# Reshaping a minibinder against a DDE-type transposase

Our starting design was a 77-residue minibinder, set against a DDE-type integrase/transposase/recombinase from the Bacteroidota/Chlorobiota group.

Target sequence: MWATDITYIPMKNGFMYLMAIIDLYSRYVVHWSVSNSMEAEWCTKVFKEAVERQGAPKILNTDQGSQFTSEVFSKAVLAHSQLSMDGKGRATDNAFIERLWRTVKYEKVYLEPPTDGVHLYHILHSFFDEYNHKRRHNSIEDDRPKDRYFSCNPPRNNQVRAA

Starting binder: REIRMTNEEFIRFARFLYRRGNERLVRVLDRHPDEGPDSNYKLVITTPDGEIVHEIPLSEEEDRELREAIREFRRSQ

Predicted complex (target, then binder):
Amino acid sequence: MWATDITYIPMKNGFMYLMAIIDLYSRYVVHWSVSNSMEAEWCTKVFKEAVERQGAPKILNTDQGSQFTSEVFSKAVLAHSQLSMDGKGRATDNAFIERLWRTVKYEKVYLEPPTDGVHLYHILHSFFDEYNHKRRHNSIEDDRPKDRYFSCNPPRNNQVRAA
Amino acid sequence: REIRMTNEEFIRFARFLYRRGNERLVRVLDRHPDEGPDSNYKLVITTPDGEIVHEIPLSEEEDRELREAIREFRRSQ
Repeated sequence: MWATDITYIPMKNGFMYLMAIIDLYSRYVVHWSVSNSMEAEWCTKVFKEAVERQGAPKILNTDQGSQFTSEVFSKAVLAHSQLSMDGKGRATDNAFIERLWRTVKYEKVYLEPPTDGVHLYHILHSFFDEYNHKRRHNSIEDDRPKDRYFSCNPPRNNQVRAA
Repeated sequence: REIRMTNEEFIRFARFLYRRGNERLVRVLDRHPDEGPDSNYKLVITTPDGEIVHEIPLSEEEDRELREAIREFRRSQ
């Protein structure tokens, strides 16, 4: 089961949006992207890229954001997976995603505010690589996200890509 | 009614709230872009030139809480 969410990222001179797709069992960040707009077409592209790299999940869980309720996004998801929009009754799942966003913001972005999208991308690339491959989490029995994820989801055609 | 901050002030204010353990207001600042109360109150984030780059809808209570927290933050600067 994957979950996806979007947060905004303040920078010195503007904002960007960060979308992440997360495997809820392993806490592995399957894919992520940044954009200067929060359009449904962007969200759809991010999901399709994740499926191309990792295969489709059984279920994608989203909140009630307008970009996730759009026809273009929902059709793309339903072509591969079940779509669940049950964010109201899953406070524990939301708590994990909130902690992820808080970690990204207060451990990286707010300490070294990026100047542009390229700088932000490099900060996030380094952060998610460390998060997936080096961090241990008590919530997953002190495993690293990569260890739990790939024990259940062996790499498909190529080497595992960092999210 | 609106509260205005630049990007840079917003980041410093967010860090101020986080350091003080104000989880409630940190969650207000981190609210999903499409979520928020249906009201006339909002926090507006601008460039230094005054161009609006983001808005966060607020309830009347959230507006009062943020204004008080912002006064404390600005005194500490």

The binder's first helix lay across the target's Pro10, Tyr106 and Tyr110. Its second helix formed salt bridges with target Glu98, Arg102 and Lys105, while its strands rested against target Phe15. All structures and outcomes here came from computational prediction, and none was measured in an assay.

We compared each variant with the baseline, the best design up to that point.

## 1. L29F

Leu29, in the binder's second helix, made a backbone hydrogen bond to target Tyr8. The variant scored far below the baseline and had no reliable pose. Phenylalanine can offer the same backbone bond, so its bulky ring may have been the problem.

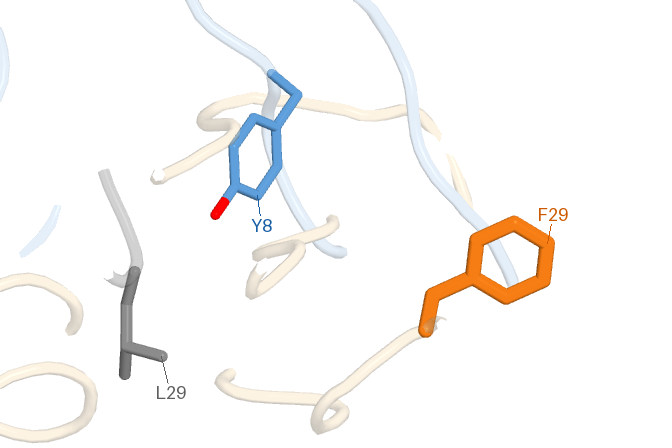
L29F overlaid on the earlier pose near target Tyr8, with the old side chain gray, the new one orange and the target blue. The close-ups each come from a single predicted structure, whose polar contacts are dashed; only those that persist from model to model count as bonds in the text.

## 2. N7E

Asn7, in the binder's first helix, hydrogen-bonded to the backbone of target Met11 and Gly14. The predicted effect was negative. No dependable pose emerged, perhaps because a charged group was poorly tolerated so near the target backbone.

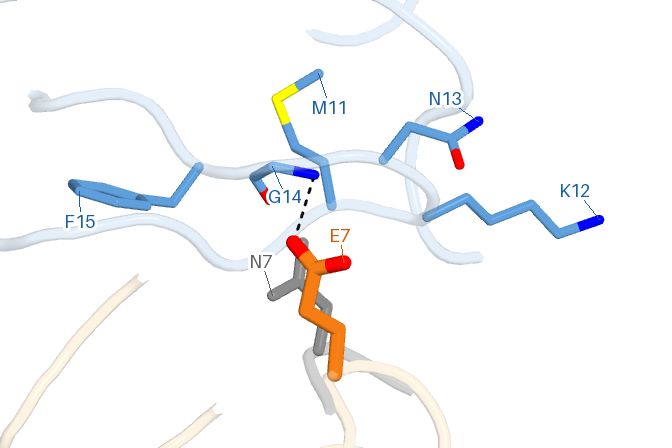
N7E beside target Met11 through Phe15.

## 3. H32S + D34H

In a binder loop, His32 grazed target Asp5, Ile6 and Asp63, and Asp34 hydrogen-bonded to target Ser66. This pair underperformed badly in silico. The binder could not be placed with confidence, and either replacement could have been responsible.

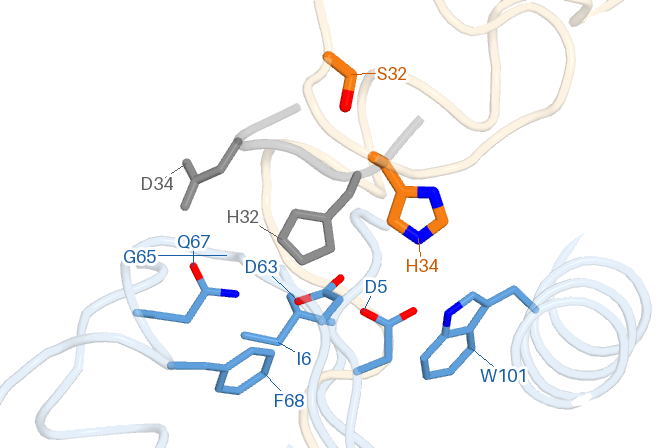
H32S + D34H overlaid on the earlier pose, near target Asp5, Ile6 and Asp63.

## 4. H32L + H54F

The binder's His32 only brushed the target, while His54, on its third strand, lay against target Tyr8 and Phe15. The variant scored above the baseline and took its place. Leu32 now packed against target Thr7 and Tyr8, and Phe54 kept both aromatic partners. Nonpolar side chains probably suited this surface better, though we could not divide the credit.

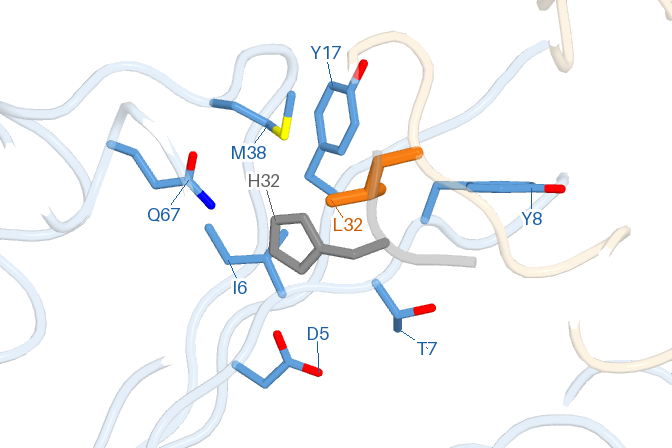
H32L near target Ile6, Thr7 and Tyr8.

## 5. A14I

Ala14, in the binder's first helix, sat against target Tyr106 and Tyr110. The replacement was expected to reduce affinity sharply. Ile14 touched only Tyr110, and the binder's Ile11 lost that tyrosine. A branched side chain likely wedged apart surfaces that a methyl group had let meet.

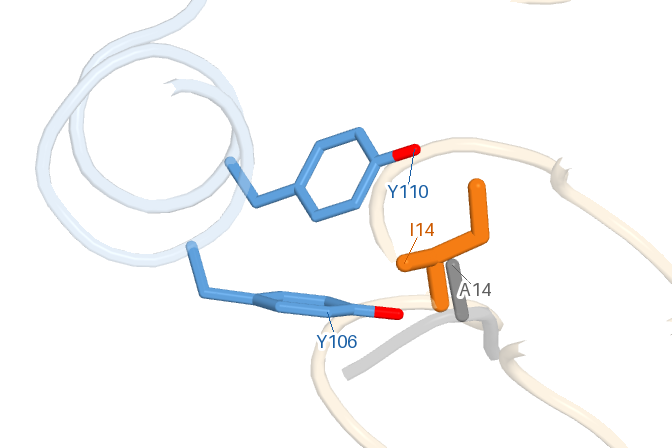
A14I beside target Tyr106 and Tyr110.

## 6. Y18M

One turn along, the binder's Tyr18 rested on target Tyr106. With methionine there, the design was predicted to bind more weakly. Met18 reached both Tyr106 and Tyr110, but the binder's Ala14 and Val26 lost Tyr106. The ring may have organized the packing around it.

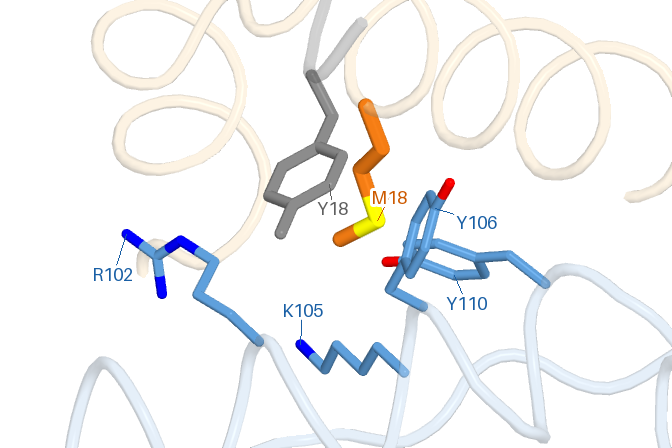
Y18M near target Arg102, Tyr106 and Tyr110.

## 7. P33E

Pro33, in the binder's loop, had no persistent target contact in this baseline. The predicted effect was essentially neutral. Glu33 found no steady partner either, which probably explained the tolerance, and we kept proline.

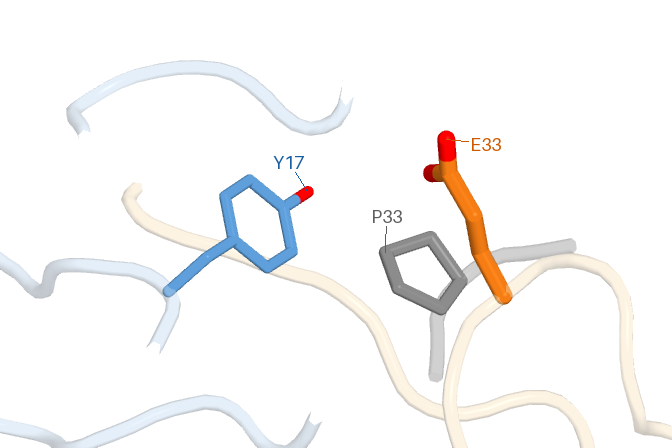
P33E near target Tyr17.

## 8. E23R + R27V

On the binder's second helix, Glu23 now only skimmed target Arg102, while Arg27, also near Arg102, formed a salt bridge with target Glu98. Together the replacements scored far below the baseline. The pose became uncertain. Adding positive charge near Arg102 and removing the bridge were both plausible causes.

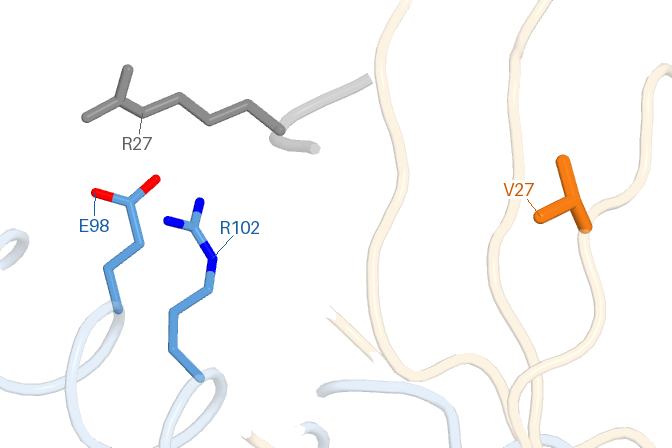
R27V overlaid on the earlier pose, with target Glu98 and Arg102.

## 9. I11R

Ile11, in the binder's first helix, nestled among target Pro10, Tyr110 and Pro113. Arginine underperformed in silico. It kept the last two contacts but lost Pro10, suggesting that a compact hydrophobic group fitted these rings better than a long, charged one.

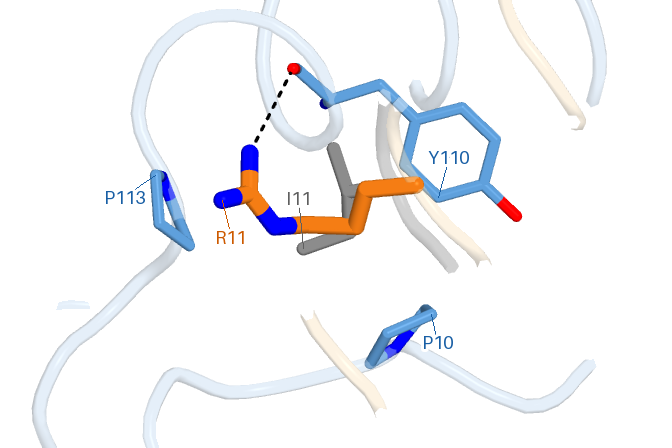
I11R among target Pro10, Tyr110 and Pro113.

## 10. Y18F + V53I

The binder's Tyr18 lay on target Tyr106, and Val53, on its third strand, touched target Gly14 and Phe15. The variant scored about level with the baseline, which stayed. Both new residues kept the same partners. Unless the two effects cancelled, the Tyr18 hydroxyl mattered little.

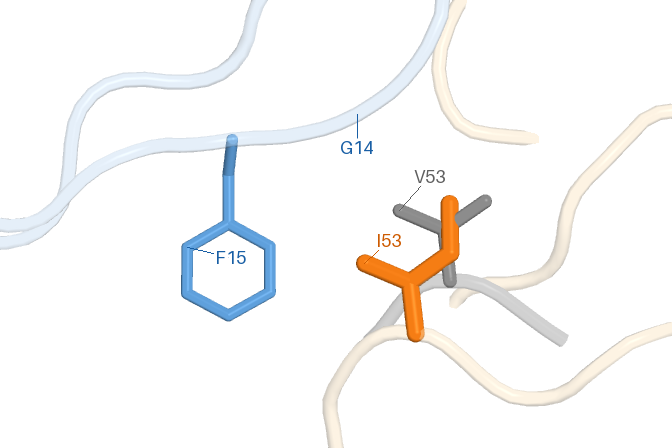
V53I beside target Gly14 and Phe15.

## 11. Y18I + R27W

Here the binder's Tyr18 met target Tyr106, and its Arg27 paired with target Glu98. The predicted effect was strongly negative. We had no trustworthy pose to inspect, and could not separate the loss of the ring at 18 from the loss of charge, or added bulk, at 27.

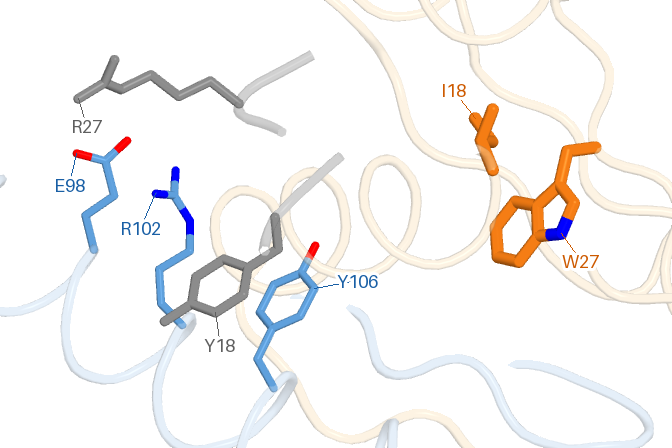
Y18I + R27W overlaid on the earlier pose, with target Glu98, Arg102 and Tyr106.

## 12. F54Y

The binder's Phe54 leaned on target Tyr8 and Phe15. Predicted binding was about unchanged, so phenylalanine stayed. Tyr54 held the same partners, and its hydroxyl apparently neither helped nor interfered.

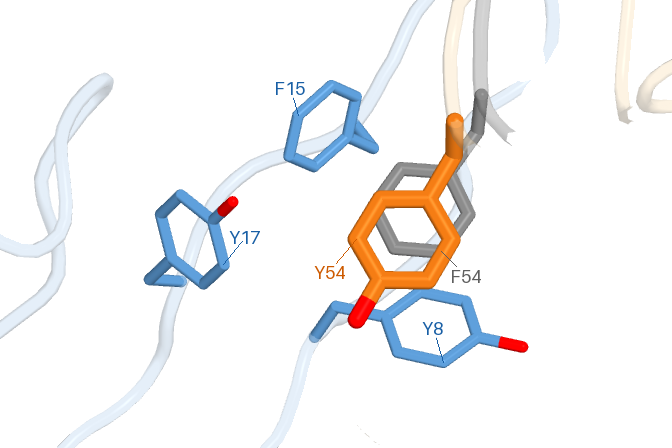
F54Y with target Tyr8, Phe15 and Tyr17.

## 13. F10W

Phe10, in the binder's first helix, covered target Pro10. Tryptophan was expected to reduce affinity. It kept Pro10 and added target Tyr8 and Tyr110, so the contacts alone did not explain the decline.

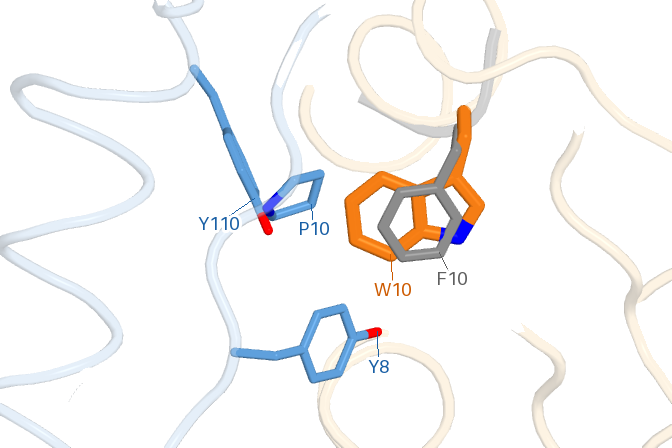
F10W among target Tyr8, Pro10 and Tyr110.

## 14. N7V

In this baseline, the binder's Asn7 hydrogen-bonded to the backbone of target Met11 and Lys12. Valine outperformed it in silico, giving us a new baseline. Val7 packed against target Pro10 and Met11, and the binder's Thr47 reached target Asn13. The hydrogen bonds were evidently dispensable, which suggested that glutamate had suffered here from its charge or length.

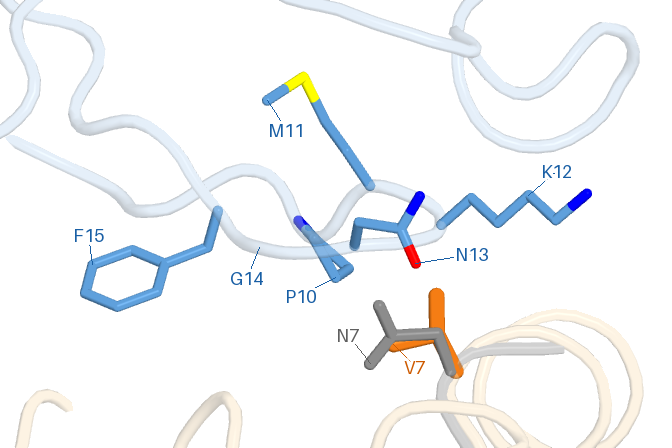
N7V beside target Pro10 through Phe15.

## 15. Y18D

The binder's Tyr18 still rested on target Tyr106. This variant was predicted to bind much more weakly. Asp18 kept touching Tyr106 and even formed a salt bridge with target Arg102. As with methionine, the new contact apparently could not make up for a broad aromatic face.

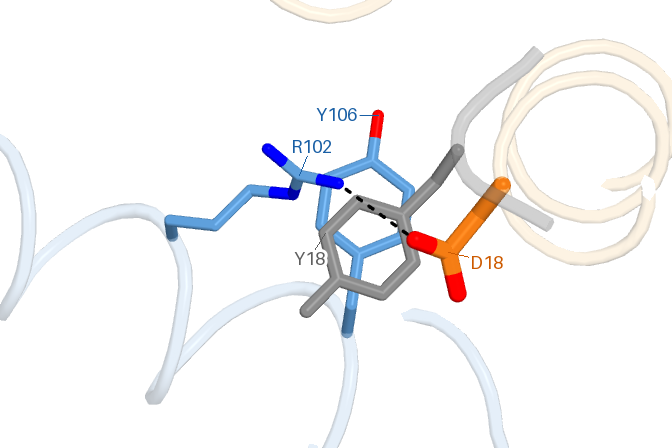
Y18D with target Arg102 and Tyr106.

## 16. R31E

Arg31, in the binder's loop, made only glancing contact with target Tyr8. Reversing its charge scored below the baseline. Glu31 sat close to target Glu98, where repulsion was a likely cost, and the binder's Val7 lost target Pro10.

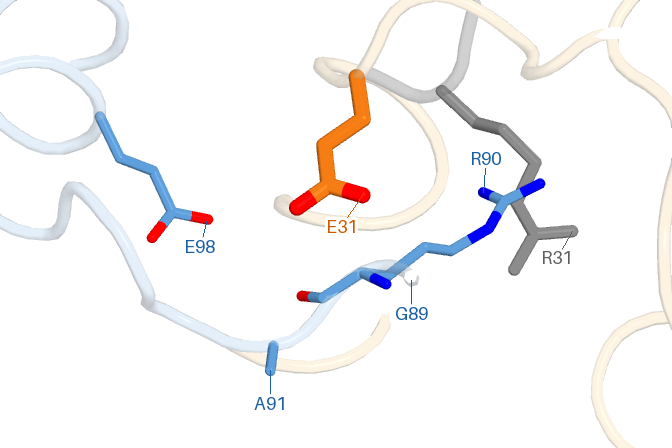
R31E near target Arg90 and Glu98.

## 17. L29A + F54W

The binder's Leu29 bonded through its backbone to target Tyr8, and Phe54 touched target Tyr8 and Phe15. The pair underperformed in silico. Ala29 kept the bond and Trp54 added target Tyr17, but the binder's Val53 lost Phe15. Either a cavity at 29 or crowding at 54 might have been the cause.

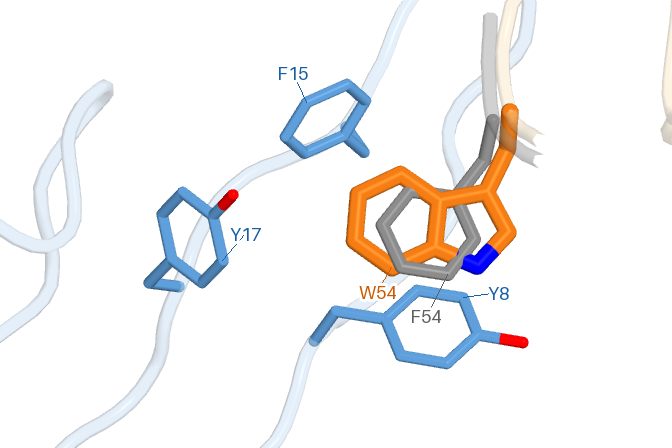
F54W with target Tyr8, Phe15 and Tyr17.

## 18. L32I

Leu32, in the binder's loop, lay against target Tyr8. Isoleucine was expected to enhance affinity, and we carried it forward. Ile32 packed against target Ile6, Thr7, Tyr17 and Met38, while the binder's Pro33 gained target Phe15. Because the two side chains are isomers, shape was the likely difference.

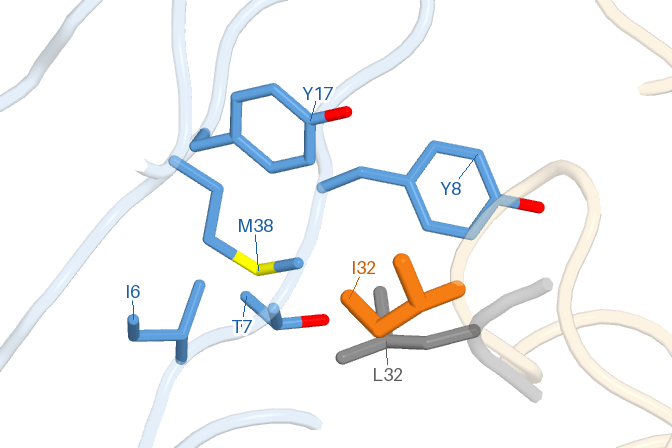
L32I among target Ile6, Thr7, Tyr8, Tyr17 and Met38.

## What this target wants

That last variant was the best overall. Carrying N7V + H32I + H54F, it scored far above the starting design and had a confidently predicted interface.

Final binder: REIRMTVEEFIRFARFLYRRGNERLVRVLDRIPDEGPDSNYKLVITTPDGEIVFEIPLSEEEDRELREAIREFRRSQ

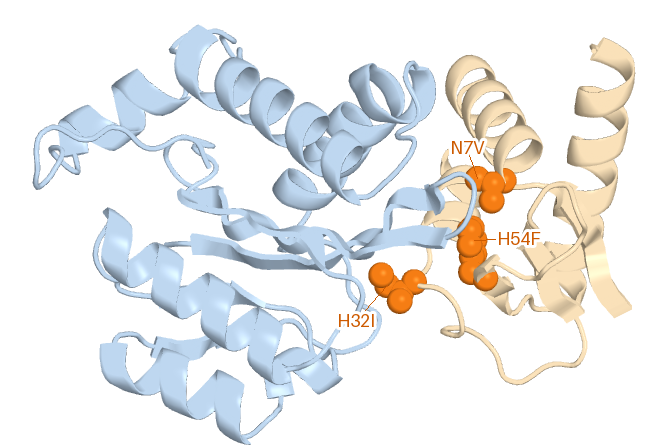
The final complex, with the target pale blue, the binder pale orange and the changed side chains as orange spheres.

Along the target's strands, the predictions favored well-fitted nonpolar side chains: isoleucine at binder position 32, phenylalanine at 10, and phenylalanine or tyrosine at 54, against target Tyr8 and Phe15. They preferred leucine at 29, whose backbone bonded to Tyr8. They also favored valine at 7, although it was not among the final model's main contacts.

Around the target's Tyr106 and Tyr110, they favored a hydrophobic isoleucine at binder position 11, a small alanine at 14 and an aromatic ring at 18. Nearby, the binder's Glu23, Arg27 and Asp30 complemented target Arg102, Glu98 and Lys105, though none was tested alone.

The predictions argued against extra bulk at binder positions 10, 14 and 29, arginine at 11, and acidic side chains at 7, 18 and 31. Throughout, they appeared to favor a side chain that fitted its site over one that simply reached more of the target.